# Sequence changes in a minibinder against a DUF3575 protein

The target is a DUF3575 domain-containing protein from Bacteroidales.

Target sequence: MKKVLFLFLLLAGMTNVYGQKFAVKSNLLYDATATINLGVEMGLSKKWTLDLSGNYNGWKFGDDMRWKHWMVQPEARYWLCEKFNGHFLGVHAHYADYNVGGIKFLSKNMENYRYQGNLYGAGLSYGYQWLLSNRWSMEAVIGIGWAHLDYDKYPCASCGTVQKSETKDYFGVTKAALSIIYFIK

Starting binder sequence: DDDDFLRALGLSPNNPQGREAIRAAKAFVRALREIVKEQLKKGGKDDEVPIMLLMHPPAAVIAAAN

Backbone model:
Amino acid sequence: MKKVLFLFLLLAGMTNVYGQKFAVKSNLLYDATATINLGVEMGLSKKWTLDLSGNYNGWKFGDDMRWKHWMVQPEARYWLCEKFNGHFLGVHAHYADYNVGGIKFLSKNMENYRYQGNLYGAGLSYGYQWLLSNRWSMEAVIGIGWAHLDYDKYPCASCGTVQKSETKDYFGVTKAALSIIYFIK
Amino acid sequence: DDDDFLRALGLSPNNPQGREAIRAAKAFVRALREIVKEQLKKGGKDDEVPIMLLMHPPAAVIAAAN
């Protein structure tokens, strides 16, 4: 925690030296599912920015349902016109740790099983940012890529006995964000 | 007041940039939902649902409900 806070402050200090914009953001998609999230984005040049986002969800409903995870997703962005305005393309990486299961509204496997493990991967992003006012913007981002999942599969949401350990490669959507952005600088 | 907050964000109905952003946000959510629905149909691979939940939870929830 202290090392992450220090890196954040160092990066923020670097934007002061170079006169670059620094933004904080919240992804409304995660907010809609009660997932704590925070994003920061720093300008590197006229057309490049570095984005770092993370989320955390710790919901557990008795013995029937678990929805616990955290994820970090750094991304380098190239803006077609100028940073923080309009279209951008990006390359992102992700790592997550999760423990989810007993979720009836998603699928039969999510209802019947619990998955505990991690994932990592990378992907490519496309997004757009609307300048709403002097300090506020909104962005929409979609990313497609790869993730490698390593998990233990349990036969129910609260079972302690592992049924199977698996690894899997996923190709598909790896980032989705609809965020409200506030510029500190 | 919510109206004052929306004006401060630039999202009031009288702000053309705000109206465009809201319209685009609605379209984005609809598109994301359809993408997730196609992934669920094509794969039939329920093991992929955990990552869909982590990466785009509202779209996965909406797609699963419909």

All structures and effects described here come from computation, and none has been measured experimentally.

## 1. Gln17 to Asn and Pro50 to Asp

In the starting binder, the first parent sequence, Gln17 grazes target Leu131 and Leu132, while Pro50 in helix 3 rests against target Met110. The two changes are predicted to leave the stability of the complex about the same, and neither is kept. Asn17 remains peripheral, and Asp50 hydrogen bonds to target Ser107, which may offset the lost nonpolar contact.

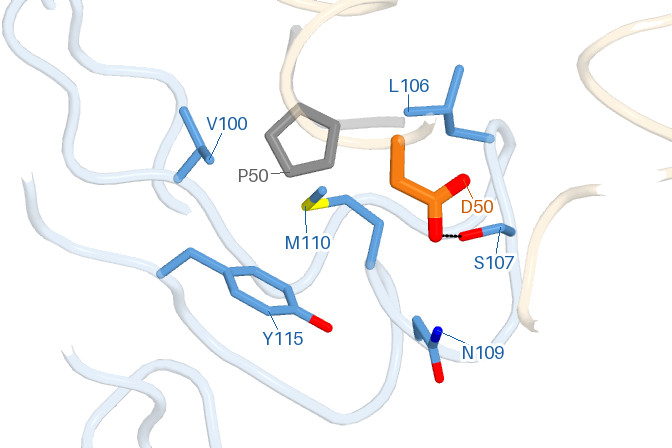
Pro50 to Asp, with the old side chain gray, the new one orange, and target residues including Ser107 and Met110 blue. Each close-up shows one of several predicted models, with close polar atoms joined by dashes; some don't hold up in repeat predictions, and the text doesn't count them.

## 2. Ala25 to Leu and Leu53 to Arg

Binder Ala25 in helix 2 lies against target Leu178, whereas Leu53 in helix 3 has no consistent target contact. This variant is predicted to destabilize the complex strongly, and it yields no reliable bound arrangement. Leucine may crowd a space suited to alanine, or arginine may disturb the binder's own packing.

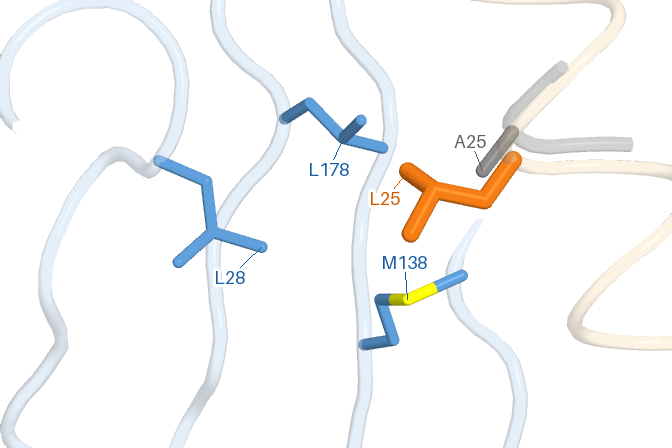
Ala25 to Leu, overlaid on the parent pose near target Met138 and Leu178.

## 3. Phe28 to Lys and Glu48 to Lys

Phe28 in binder helix 2 covers target Ala140, Val141, Ala177 and Leu178, and Glu48 in helix 3 lies along target Lys168 and Tyr170. A large destabilization is predicted, with no dependable placement of the binder. Burying a charge on the nonpolar strand surface under position 28 is a likely cause, although the second lysine may contribute.

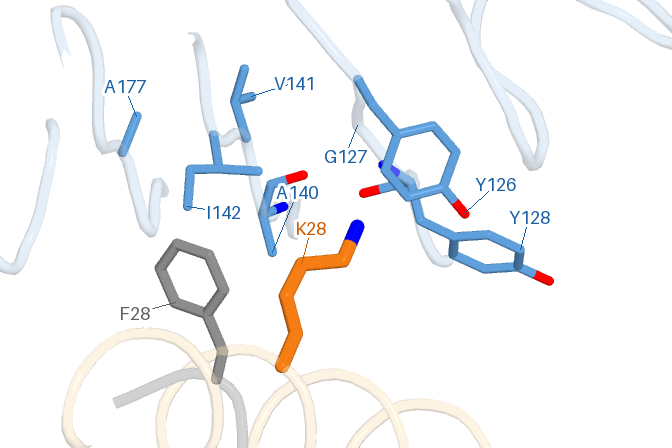
Phe28 to Lys, overlaid on the parent pose near target Ala140, Val141 and Ala177.

## 4. Gln17 to Asn and Pro50 to Leu

The marginal Gln17 again becomes asparagine, while Pro50, which touches target Met110, becomes leucine. Predicted stability hardly moves, so the parent sequence stands. Asn17 hydrogen bonds to the backbone of target Leu131, and Leu50 reaches target Tyr98, Met110, Tyr115, Leu149 and Tyr151. However, binder Asp47 loses its hydrogen bonds and salt bridge, which may cancel these gains.

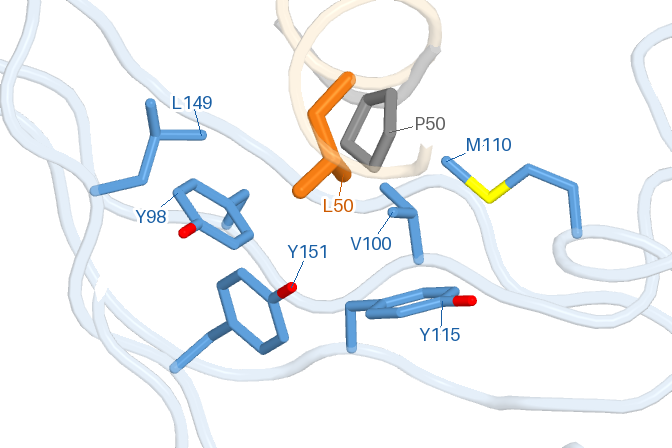
Pro50 to Leu among target Tyr98, Met110, Tyr115, Leu149 and Tyr151.

## 5. Gly10 to Leu, Asp47 to Phe and Val61 to Tyr

Binder Asp47 in helix 3 hydrogen bonds to target Asn109 and Tyr115 and forms a salt bridge with target Lys153. Loop residue Gly10 brushes target Leu132, and Val61 in helix 4 has no regular target partner. Together the changes are predicted to destabilize the complex. The bound geometry is uncertain, and the loss of the aspartate's polar contacts is a plausible cause that this variant does not isolate.

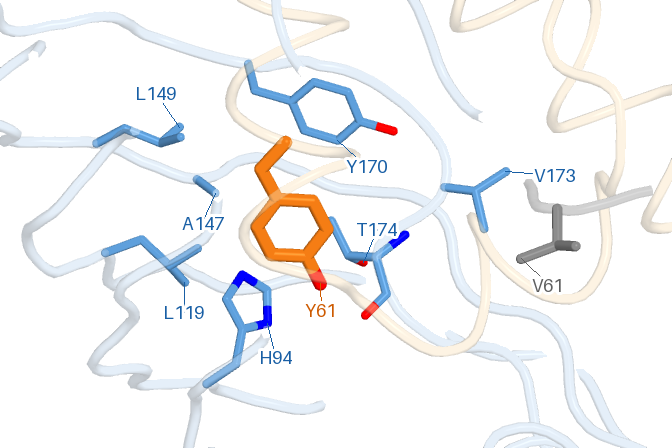
Val61 to Tyr, overlaid on the parent pose with target His94, Leu119 and Tyr170.

## 6. Ile35 to Val and Glu48 to Arg

Ile35 in binder helix 2 lightly touches target Ile142 and Val173, and Glu48 contacts target Lys168 and Tyr170. The complex is predicted to be about as stable as before, and the variant is set aside. Val35 still skims target Val173, while Arg48 keeps both neighbors and hydrogen bonds to the backbone of target Asp169. A negative charge therefore seems dispensable at position 48.

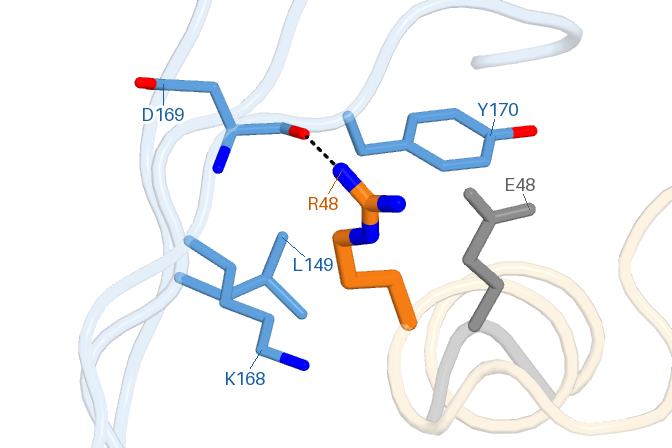
Glu48 to Arg beside target Lys168, Asp169 and Tyr170.

## 7. Gly10 to Met and Val49 to Trp

Binder Gly10 only just reaches target Leu132, and Val49 in helix 3 makes no persistent target contact. Enlarging both is predicted to destabilize the complex. No trustworthy pose is available to explain this, but the loop may need glycine's flexibility, or tryptophan may be too bulky.

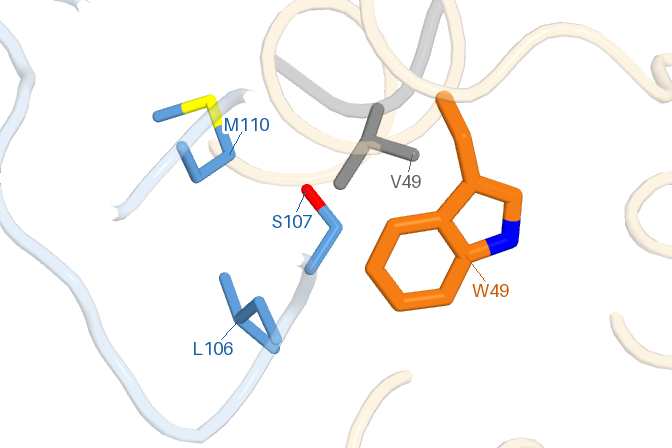
Val49 to Trp, shown with target Leu106, Ser107 and Met110.

## 8. Gly18 to Ile and Lys45 to His

Gly18 in binder helix 2 scarcely meets target Leu132, and loop residue Lys45 has no lasting contact with the target. This pair is predicted to stabilize the complex, and the variant becomes the parent sequence. Ile18 packs against target Leu132, while the backbone of His45 hydrogen bonds to target Asn109. Either contact could contribute, and their effects cannot be separated here.

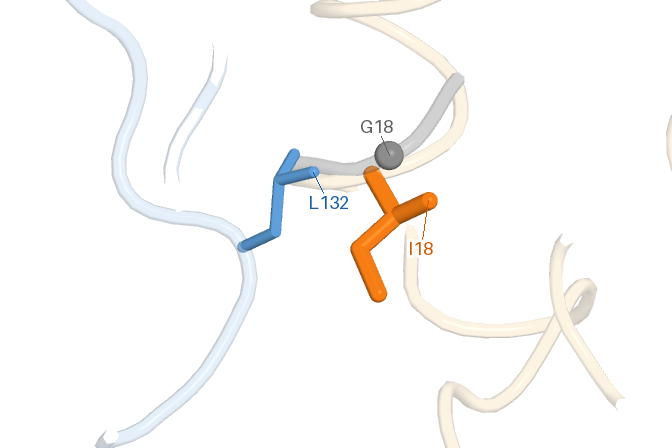
Gly18 to Ile next to target Leu132.

## 9. Leu9 to Lys, Leu11 to Met and Glu48 to Lys

Leu9 in binder helix 1 sits against target Trp136 and Ile180, with a backbone hydrogen bond to the tryptophan. Loop residue Leu11 touches target Leu132 and Trp136, and Glu48 meets target Leu149, Lys168 and Tyr170. The prediction is a severely destabilized complex without a well-defined pose. Lys9 would bring charge into a hydrophobic patch, although Lys48, also present in variant 3, remains suspect.

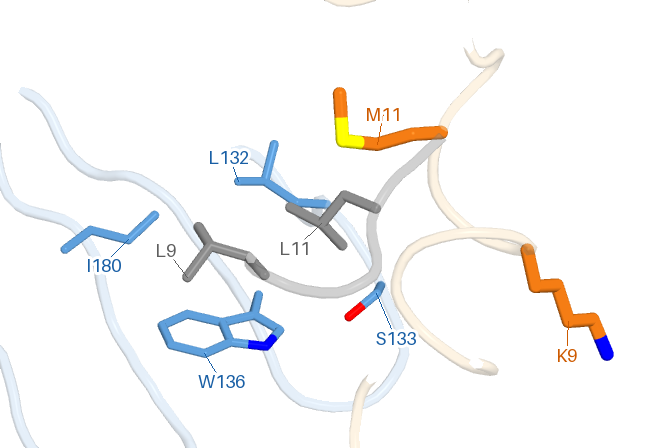
Leu11 to Met and Leu9 to Lys, overlaid on the parent pose near target Leu132, Trp136 and Ile180.

## 10. Ile18 to Val and Pro57 to Trp

Binder Ile18 contacts target Leu132, and Pro57, in the loop before helix 4, contacts target Leu29, Tyr30 and Ala176. The changes are predicted to be roughly neutral and are not retained. Val18 preserves its contact, but Trp57 finds no steady partner, suggesting that the proline's contacts are not essential.

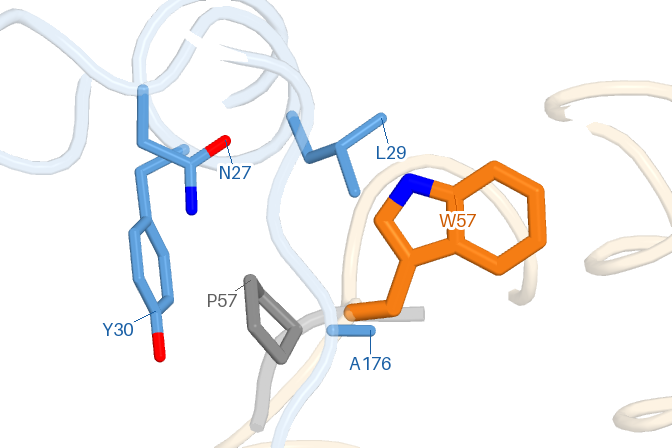
Pro57 to Trp, shown with target Leu29, Tyr30 and Ala176.

## 11. Asp47 to Glu and Pro57 to Phe

In the parent sequence, Asp47 bonds to target Asn109, Tyr115, Tyr151 and Lys153, while Pro57 meets target Leu29, Tyr30 and Ala176. Little difference in stability is predicted, so the parent sequence is kept. Glu47 retains these partners except target Asn109, and Phe57 settles against target Val173 and Ala176. The polar site appears to accept a carboxylate on either length of side chain.

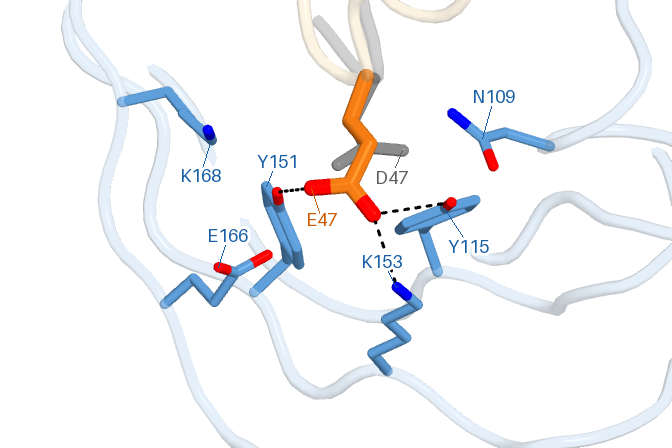
Asp47 to Glu among target Asn109, Tyr115, Tyr151 and Lys153.

## 12. Ile18 to Gly and Met55 to Phe

Binder Ile18 leans on target Leu132. Met55 in helix 3 lies against target His69 and Tyr98, and its backbone hydrogen bonds to target Tyr30. Replacing both is predicted to destabilize the complex. Gly18 loses its contact, Phe55 meets target Leu29 instead, and binder Leu9, Ala25 and Val49 also lose contacts. Such scattered losses suggest that the binder shifts, perhaps because a rigid ring fits poorly where flexible methionine sits.

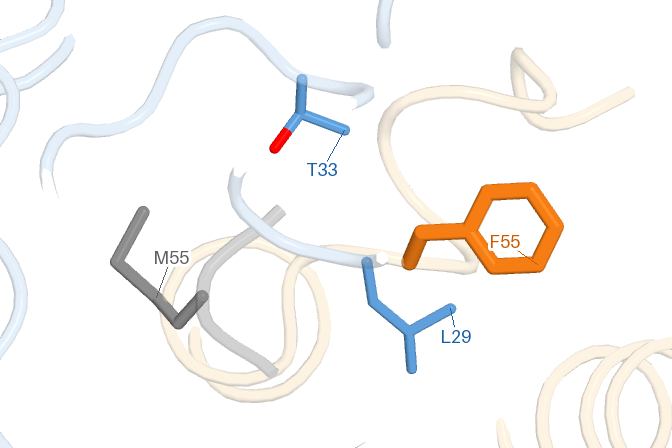
Met55 to Phe near target Leu29 and Thr33, with the parent binder overlaid on the new pose.

## 13. Leu11 to Pro and Leu40 to Asp

Binder Leu11 packs with target Leu132 and Trp136, while Leu40 in helix 2 makes only glancing contact with target Leu106. These changes are predicted to destabilize the complex greatly, and the binder cannot be placed reliably. Proline may distort the loop, and aspartate, a poor helix former, may weaken helix 2.

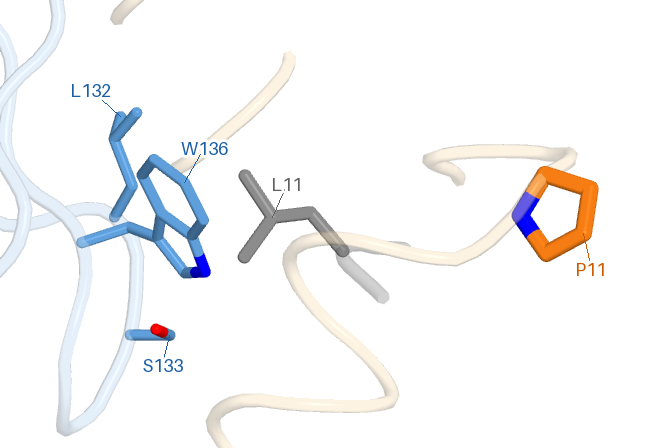
Leu11 to Pro, overlaid on the parent pose near target Leu132 and Trp136.

## 14. Leu11 to Ile, Ala24 to Gly and Pro57 to Ala

Binder Leu11 touches target Leu132 and Trp136, Ala24 in helix 2 touches target Trp130, and Pro57 touches target Leu29, Tyr30 and Ala176. The combination is predicted to stabilize the complex, and all three changes enter the parent sequence. Ile11 keeps both partners, whereas Gly24 and Ala57 retain only faint contacts. Elsewhere, binder Phe28 gains contact with target Ala177, and binder Gln39 packs against target Tyr170 and hydrogen bonds to the backbone of target Val173. The local contacts do not explain the gain, but smaller side chains may let helix 2 seat better.

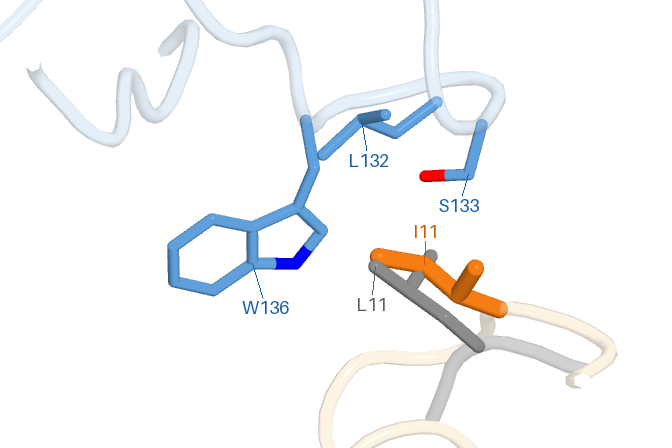
Leu11 to Ile beside target Leu132 and Trp136.

## 15. Ile18 to Gly and Phe28 to Tyr

Binder Ile18 rests on target Leu132, and Phe28 covers target Ala140, Val141, Ala177 and Leu178. A more stable complex is predicted, and both changes are carried forward. Gly18 keeps only a trace of its contact. Tyr28 preserves the ring's packing and adds hydrogen bonds to the backbone of target Val141 and Ala177. Its hydroxyl plausibly helps, although the return to glycine may also matter.

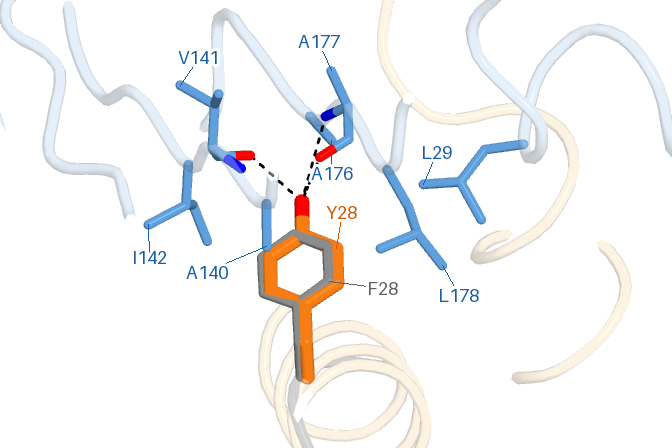
Phe28 to Tyr against target Ala140, Val141, Ala177 and Leu178.

## 16. Gln17 to Lys, Glu48 to Arg and Ala59 to Met

Binder Gln17 skirts target Leu131 and Leu132, Glu48 contacts target Leu149, Lys168 and Tyr170, and Ala59 in helix 4 touches target Leu29. The variant is predicted to destabilize the complex. Lys17 stays peripheral, Met59 extends to target Ala32 and Thr33, and Arg48 bonds to the backbone of target Asp169 but lies close to the positive target Lys168. Binder Gln39 loses its bond to target Val173. That loss or charge repulsion may contribute, though Arg48 is tolerated in variant 6.

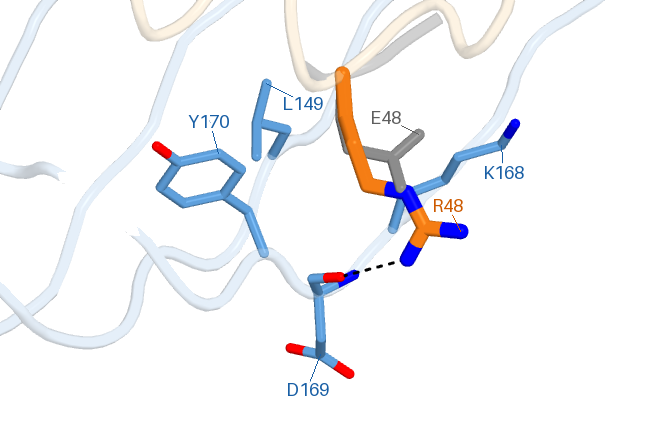
Glu48 to Arg near target Leu149, Lys168, Asp169 and Tyr170.

## 17. Ile11 to Leu, Gly24 to Ala and Tyr28 to Phe

Three binder positions revert to their starting residues. Ile11 contacts target Leu132, Gly24 grazes target Trp130, and Tyr28 bonds to the backbone of target Val141 and Ala177. Predicted stability is essentially unchanged, and the parent sequence stays. Leu11 keeps its contact, Ala24 regains packing against target Trp130, and Phe28 lacks the hydrogen bonds. Either these effects balance or the hydroxyl contributes little.

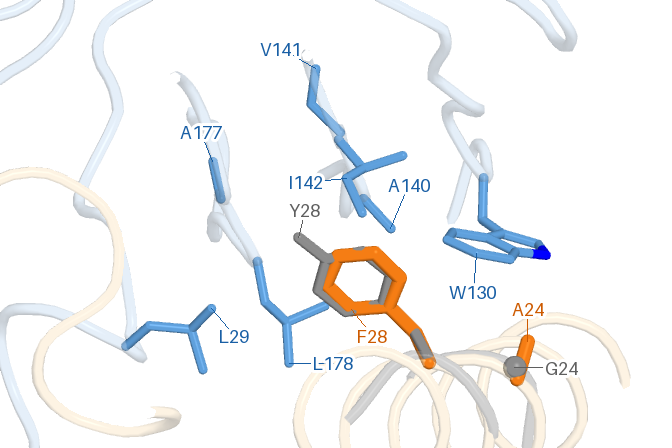
Tyr28 to Phe and Gly24 to Ala, with target Trp130, Val141 and Ala177.

## The final design and what the predictions favor

The best design is variant 15: DDDDFLRALGISPNNPQGREAIRGAKAYVRALREIVKEQLKKGGHDDEVPIMLLMHAPAAVIAAAN

It is predicted to form a far more stable complex than the starting binder, with a confidently modelled interface. It carries Leu11 to Ile, Ala24 to Gly, Phe28 to Tyr, Lys45 to His and Pro57 to Ala. Variant 17 performs similarly with only the last two, which suggests that this pair can supply much of the gain.

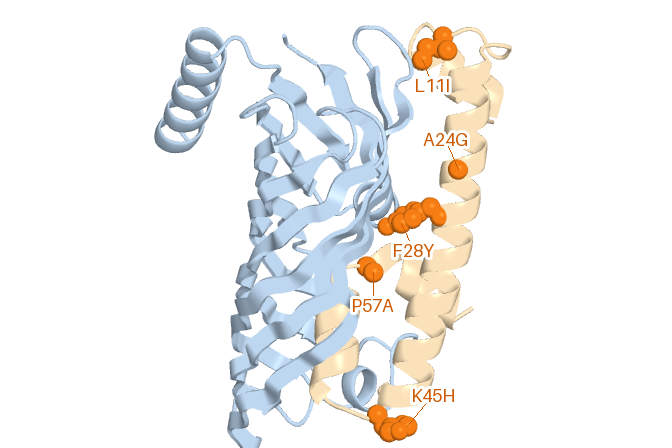
The final complex, with the target pale blue, the binder pale orange and side chains that differ from the start as orange spheres.

The predictions favor a largely hydrophobic binder face. Leu9 and leucine or isoleucine at position 11 cover the patch formed by target Leu132, Trp136 and Ile180. In helix 2, alanine at position 25 and an aromatic ring at position 28 suit the target strands around Ala140 and Leu178. Binder Ile51, Met52, Leu54 and Met55 extend the nonpolar contact, and helix 4 covers target Phe105, although most of these positions are not varied.

The favored polar contacts come from binder Gln39 at target Tyr170 and Val173, and from aspartate or glutamate at position 47 facing target Tyr115, Tyr151 and Lys153. In the binder's loops, His45 together with a small residue at position 57 is favored.

The predictions argue against lysine at binder positions 9, 28 and 48, proline at 11, aspartate at 40, arginine at 53, and bulky replacements at 10, 25, 47, 49, 55 and 61. Each of these cautions rests on combined changes, so none identifies a single cause.